Interviewer: The target is a phage tail terminator-like protein from Pyramidobacter, possibly just one domain of it.

Target sequence: MAIDYREELNALCQAFHARWGDETPVAWENVSYSPQSGVPWVRFSVRPAKSSQVTIGNPGNNVFRYPGIVDVQVFTPKHGGMTEAARLADKAIGIFHDLILDGFVFSEGYLTVPASSDDAWHQVNVTVEYRRSTVK

Starting minibinder: MLSKEEALEILKKYASEEHLESAMENLREFLFILEFSEEEIEEKLQEAGQYAIDNREKYGDRPSHAIMAFGNKVAAELQ

The two are predicted to dock like this:
């Protein structure tokens, strides 16, 4: 069975959304989300990368790897300080650290603070590298 | 059941129209990721609006939290 991009996106988005729960609104990539002033929110993005075949065999017995990146951009009100941003980022890292999702392997997540930000929002980014192996 | 437009009109008491519309478009994208048909998506957007109204006591001035929670319930039912 071939893995397409939407199937991969579906699995990752569902797993994150279910575990994030009602913590904050979650904006999906490619949506022009207009956040409510003063209310923390996150944007969830998936960046698949080039796949590769890692074994050689008969058709249907080859292993393929599909690497990619999950980004969770955490936005908190500027007057709320970095404590809330850090807490939310830690939750996002923890979600993927503990995640068991068939066929996926996740690296330990890390965070960065972008050099520029909106005047209204602090931003902290969580990046989790992943790969998925399938048999074709 | 109220139409999505009727529900949003009521919810404007609690959040801006721009915010509410963006929350609904965000749910639309999520439902598209979950591979629902366009017809199914429209039905669920209507249900999301009604859900936000029915749960106003819980979500107060944050109806987009209700809209998101509805999406989470829809995803959980697929499991």
């Amino acid at each position: 069975m071939a893995i397409d991009y939407r199937e991969e996106l579906n699995a990752l988005c569902q797993a994150f959304h279910a575990r994030w729960g009602d913590e904050t609104p979650v904006a999906w990539e490619n949506v022009s989300y207009s956040p409510q002033s003063g209310v923390p929110w996150v944007r969830f993005s998936v960046r698949p990368a080039k796949s590769s075949q890692v074994t050689i065999g008969n058709p249907g017995n080859n292993v393929f790897r599909y690497p990619g990146i999950v980004d969770v951009q955490v936005f908190t009100p500027k007057h709320g300080g970095m404590t809330e941003a850090a807490r939310l980022a830690d939750k996002a890292i923890g979600i993927f650290h503990d995640l068991i999702l068939d066929g996926f392997v996740f690296s330990e997540g890390y965070l960065t603070v972008p050099a520029s930000s909106d005047d209204a929002w602090h931003q902290v980014n969580v990046t989790v590298e992943y790969r998925r192996s399938t048999v074709k | 059941m109220l139409s999505k437009e009727e529900a949003l009109e009521i919810l404007k008491k609690y959040a801006s129209e721009e915010h509410l519309e963006s929350a609904m478009e965000n749910l639309r994208e999520f439902l598209f990721i979950l591979e629902f048909s366009e017809e199914e998506i429209e039905e669920k957007l209507q249900e999301a609006g009604q859900y936000a109204i029915d749960n106003r006591e819980k979500y107060g001035d944050r109806p987009s939290h209700a809209i998101m929670a509805f999406g989470n319930k829809v995803a959980a039912e697929l499991q």

Designer: None of these binders has been made or tested, so structures and binding effects alike are predictions.

Interviewer: What does I33M do, in the binder's second helix?

Designer: It comes out ahead in the prediction and is carried forward. Ile33 lies against the target's Leu9, Asn10 and Cys13. Methionine keeps those contacts, reaches Trp28 and makes a backbone hydrogen bond to Asn10. Its longer, flexible side chain probably fills this largely nonpolar patch better.

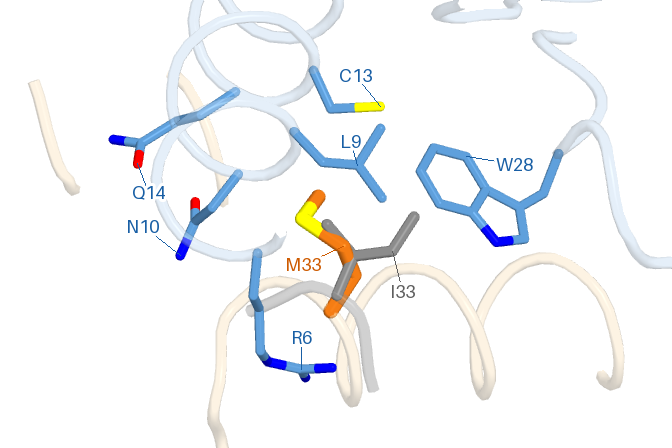
I33M beside the target's Leu9, Asn10, Cys13 and Trp28, with the old side chain gray, the new one orange and target residues blue. Here and below, any dashes link polar atoms that lie close in one sampled model; the text goes by what most predictions agree on, which may be fewer bonds.

Interviewer: How about A15E+E18Q+L34Y?

Designer: It falls far behind the best design so far, with no reliable binding pose predicted. Beforehand, the binder's loop residue Ala15 has no steady contact, while in helix 2 Glu18 hydrogen-bonds to the target's Ser34 and Leu34 touches its Gln14. Those contacts don't reveal which substitution is responsible.

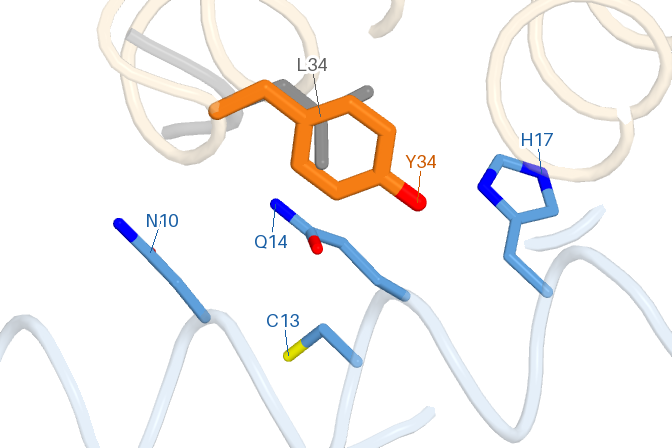
L34Y near the target's Cys13, Gln14 and His17.

Interviewer: And A75M, in helix 4?

Designer: That is expected to reduce affinity sharply, and the model cannot place the binder with confidence. Ala75 sits against the target's His17 and Ala18, where there may be little room beyond a methyl group.

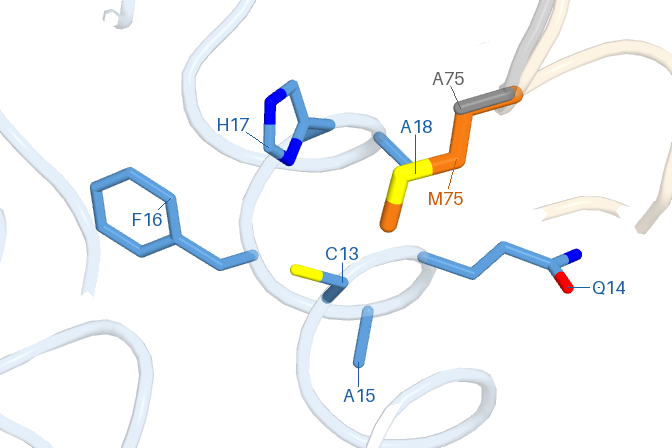
A75M laid onto the earlier design's pose, near the target's Gln14, His17 and Ala18.

Interviewer: What happens with L34F+E35M+M68S?

Designer: This variant is expected to enhance affinity and becomes the best design so far. Phe34 extends leucine's contact with the target's Gln14 to Cys13 and His17. In the adjoining loop, Met35 trades glutamate's hydrogen bond to the target's Asn10 for packing against Arg6 and Asn10. In helix 4, Ser68 gives up methionine's contact with the target's Tyr33, stays against Pro25 and hydrogen-bonds to the Val26 backbone. Any of these could contribute.

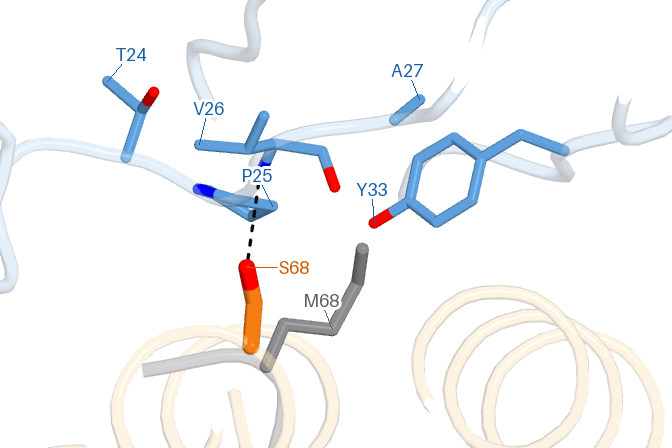
M68S beside the target's Pro25, Val26 and Tyr33.

Interviewer: Where does S22A+F30K+F34K land, all in helix 2?

Designer: Far behind in the prediction, without a dependable pose. Alanine removes the hydroxyl from Ser22, which hydrogen-bonds to the target's Ser34 backbone. The two phenylalanines cover a patch that includes the target's Cys13, His17 and Trp28, and burying charged lysines there would probably be costly.

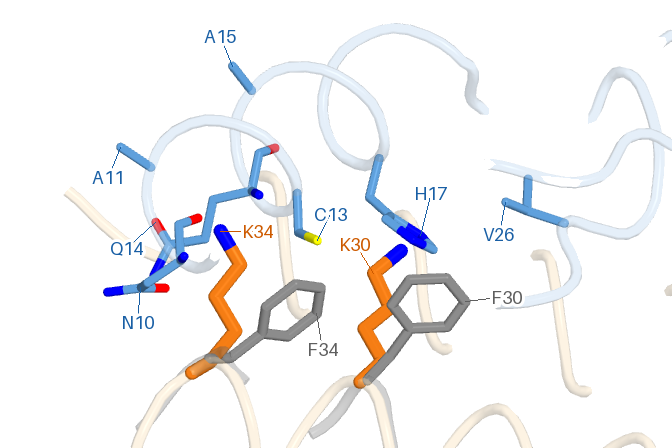
F30K and F34K laid onto the earlier design's pose, near the target's Cys13, Gln14, His17 and Val26.

Interviewer: What about H19S+F34L+Y59H?

Designer: A large reduction in affinity is expected, and the binder's placement becomes uncertain. His19, in helix 2, contacts the target's Ser34 and Gln36, Phe34 spans Cys13, Gln14 and His17, and Tyr59, in helix 3, leans on Asp22. Every replacement is smaller, so contact may thin out in several places at once.

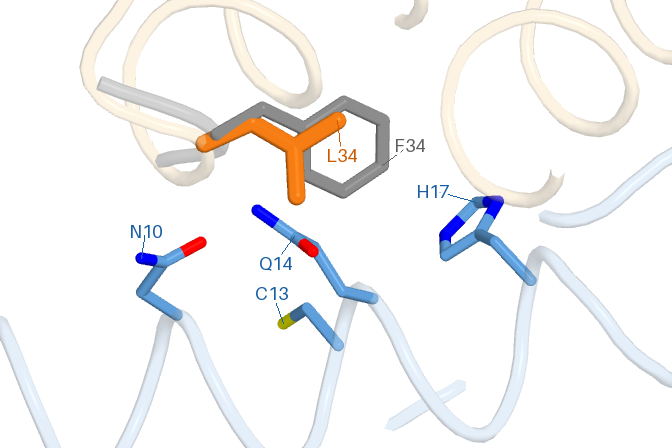
F34L laid onto the earlier design's pose, near the target's Cys13, Gln14 and His17.

Interviewer: How does N72D fare, in helix 4?

Designer: It comes out far behind in the prediction, with no convincing pose. Asn72 hydrogen-bonds to the target's His17 and the backbone of Gly21. Aspartate has nearly the same shape but cannot donate a hydrogen bond from its side chain, and it brings negative charge near the target's Asp22. Either could explain the loss.

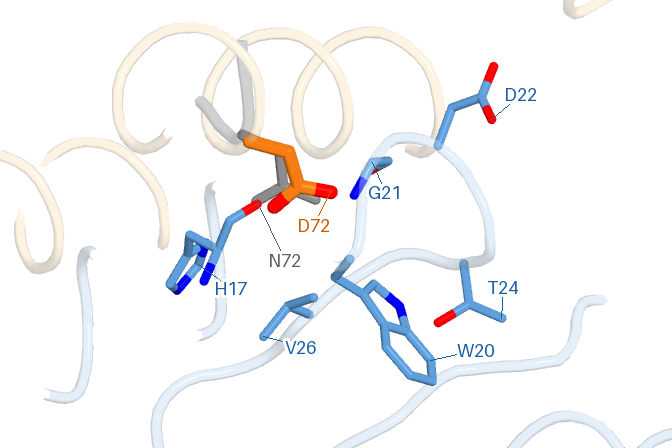
N72D laid onto the earlier design's pose, near the target's His17, Gly21 and Asp22.

Interviewer: And F34L+S64T+H65W?

Designer: That variant is expected to reduce affinity. In helix 4, Thr64 preserves serine's hydrogen bond to the target's Gln36, and Trp65 adds packing on Asp22 and Glu23 to histidine's contacts. Leu34, however, loses the target's Cys13 and His17. That may outweigh the additions, though the substitutions aren't separated.

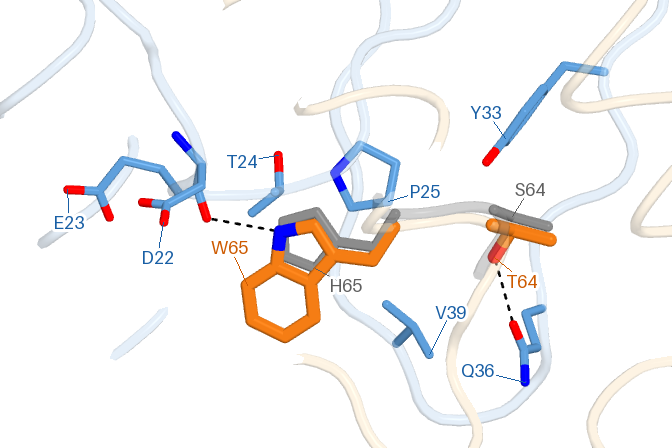
H65W and S64T near the target's Asp22, Glu23, Pro25 and Gln36.

Interviewer: What is the result for F30S+F32Y+A75G?

Designer: Predicted affinity drops steeply. Phe30 nestles among the target's Cys13, His17, Val26, Ala27, Trp28 and Phe44, whereas serine offers only a hydrogen bond to Trp28. Gly75 loses the target's His17 and just grazes Ala18. Tyr32, in helix 2, contacts the target's Arg6 as phenylalanine does, so the lost nonpolar packing is the likelier cause.

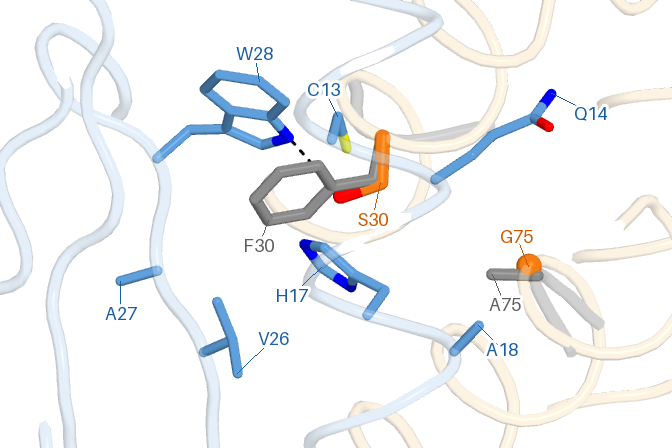
F30S and A75G near the target's His17, Ala18, Val26 and Trp28.

Interviewer: What does S68D do?

Designer: It puts the design far behind in the prediction and leaves the pose unresolved. Ser68 lies against the target's Pro25 and bonds to the Val26 backbone. Since methionine is also accommodated here, the trouble is probably a charge pressed against that surface, more than size.

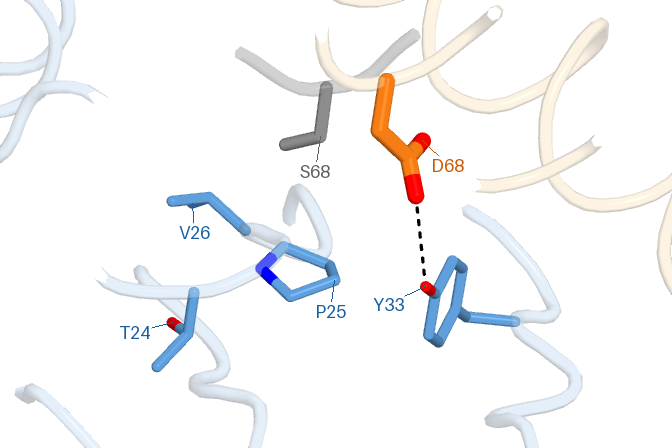
S68D beside the target's Thr24, Pro25 and Val26.

Interviewer: And S64T+L78M, both in helix 4?

Designer: The pair comes out ahead in the prediction and is kept. Thr64 retains the hydrogen bond to the target's Gln36, adds one through its backbone and packs against that residue, perhaps helped by its extra methyl group. Met78 touches the target's Gln14 as leucine does. The visible gain is at Thr64, but neither substitution is isolated.

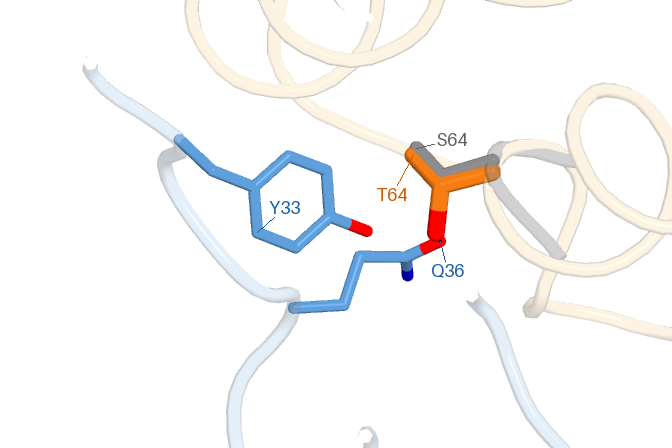
S64T beside the target's Tyr33 and Gln36.

Interviewer: How does S22T+N26R+F32Y compare?

Designer: It is expected to reduce affinity greatly, and no trustworthy pose emerges. In helix 2, Asn26 hydrogen-bonds to the backbone of the target's Val26 and Trp28, an arrangement a long arginine is unlikely to reproduce. Threonine might also crowd the target's Ser34, and a contribution from Tyr32 can't be excluded.

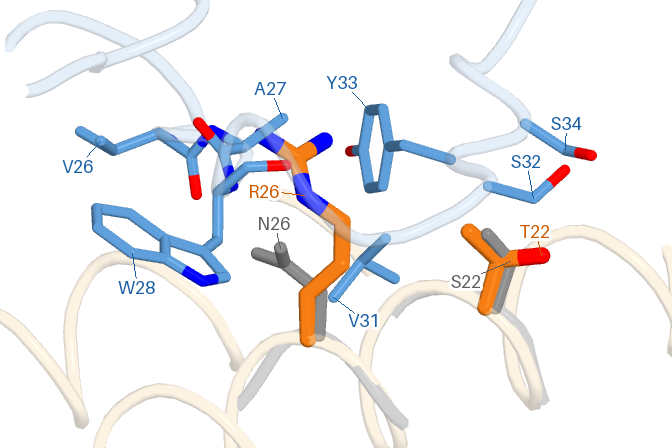
N26R and S22T laid onto the earlier design's pose, near the target's Val26, Trp28, Tyr33 and Ser34.

Interviewer: What about F30Y+A75F?

Designer: It comes out behind in the prediction. Tyr30 gains a hydrogen bond to the target's His17 but loses Val26 and Ala27. Phe75 touches the target's Gln14 instead of His17 and Ala18. The bulky ring in place of alanine may shift the binder, whose Phe34 also loses contact with the target's Cys13.

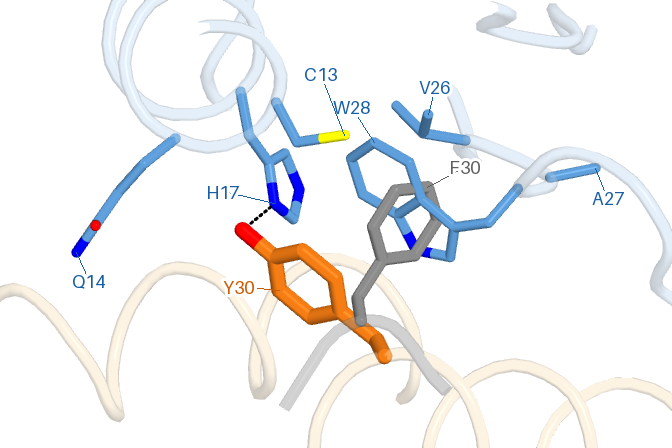
F30Y near the target's His17, Val26, Ala27 and Trp28.

Interviewer: And E18Y+Y59K?

Designer: The prediction puts it far behind. Tyr18 keeps glutamate's hydrogen bond to the target's Ser34 and adds packing. Lys59 replaces tyrosine's hydrogen bond and packing on the target's Asp22 with a salt bridge. These contacts look reasonable and don't explain so large a drop.

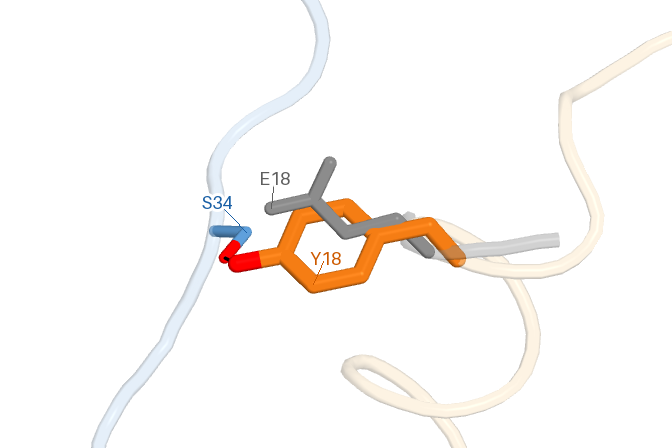
E18Y beside the target's Ser34.

Interviewer: What follows from T64D?

Designer: Affinity is expected to fall sharply, with no clear pose remaining. Serine and threonine both hydrogen-bond to the target's Gln36 from here, which suggests that the site suits a small, neutral hydroxyl better than a carboxylate.

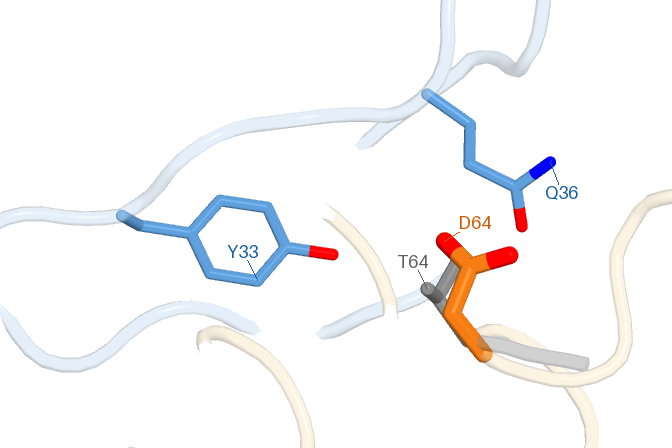
T64D laid onto the earlier design's pose, near the target's Tyr33 and Gln36.

Interviewer: How about E25N+F30Y+K58F?

Designer: It comes out about level in the prediction and isn't adopted. This time Tyr30 keeps phenylalanine's packing, adds the target's Cys13, and hydrogen-bonds to His17 and the backbone of Ala27 and Trp28. Phe58, in helix 3, forfeits lysine's salt bridge to the target's Asp22, while position 25, in helix 2, only brushes the target either way. Gains and losses may cancel, and tyrosine at 30 appears tolerable.

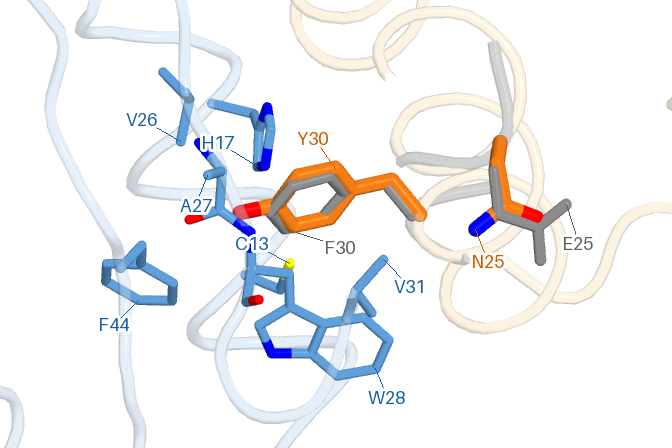
F30Y and E25N near the target's His17, Ala27, Trp28 and Val31.

Interviewer: And M33Y?

Designer: That substitution is expected to reduce affinity. Tyrosine still reaches the target's Leu9 and Trp28 but loses Asn10 and Cys13. A rigid ring probably follows this surface less closely than methionine's flexible chain.

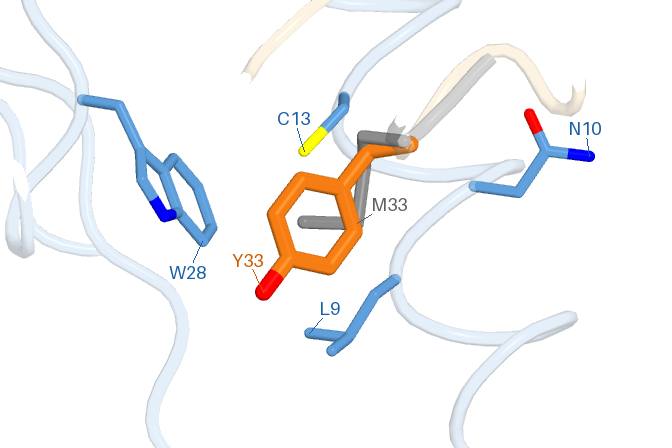
M33Y beside the target's Leu9, Asn10, Cys13 and Trp28.

Interviewer: Which design is best overall?

Designer: The one carrying I33M+L34F+E35M+S64T+M68S+L78M, which comes out far ahead of the start and has a confidently predicted interface.

Final sequence: MLSKEEALEILKKYASEEHLESAMENLREFLFMFMFSEEEIEEKLQEAGQYAIDNREKYGDRPTHAISAFGNKVAAEMQ

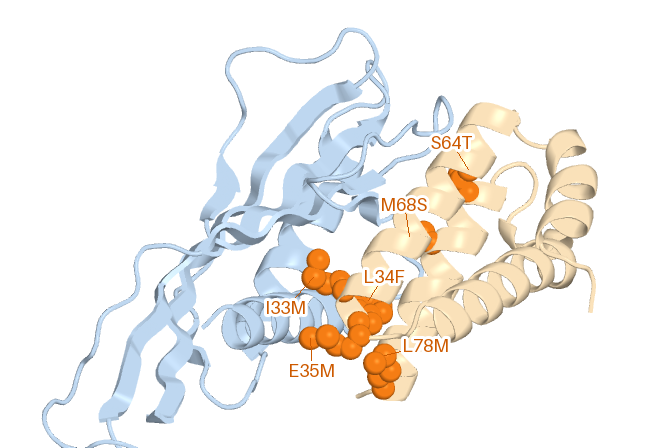
The final complex, with the target pale blue, the binder pale orange and side chains that differ from the start as orange spheres.

Interviewer: What does this target want from a binder?

Designer: The predictions favor a nonpolar cluster on binder helix 2, covering the target's Leu9, Cys13, His17 and Trp28. That means an aromatic ring at 30, flexible methionine at 33 and probably phenylalanine at 34.

Around that cluster, they favor neutral hydrogen-bonding side chains. The binder's Ser22, Asn26 and Ser68 engage the target's backbone, Thr64 meets its Gln36, and Asn72 meets its His17 and Gly21. Position 75 does best as alanine, and the binder's Lys58 and Tyr59 seem worth keeping beside the target's Asp22.

The clearest things to avoid are aspartate at 64, 68 or 72, methionine at 75 and tyrosine at 33, each predicted to weaken binding on its own. Lysine or serine in place of the cluster's rings and arginine at 26 also look unfavorable, though that evidence comes only from combined substitutions.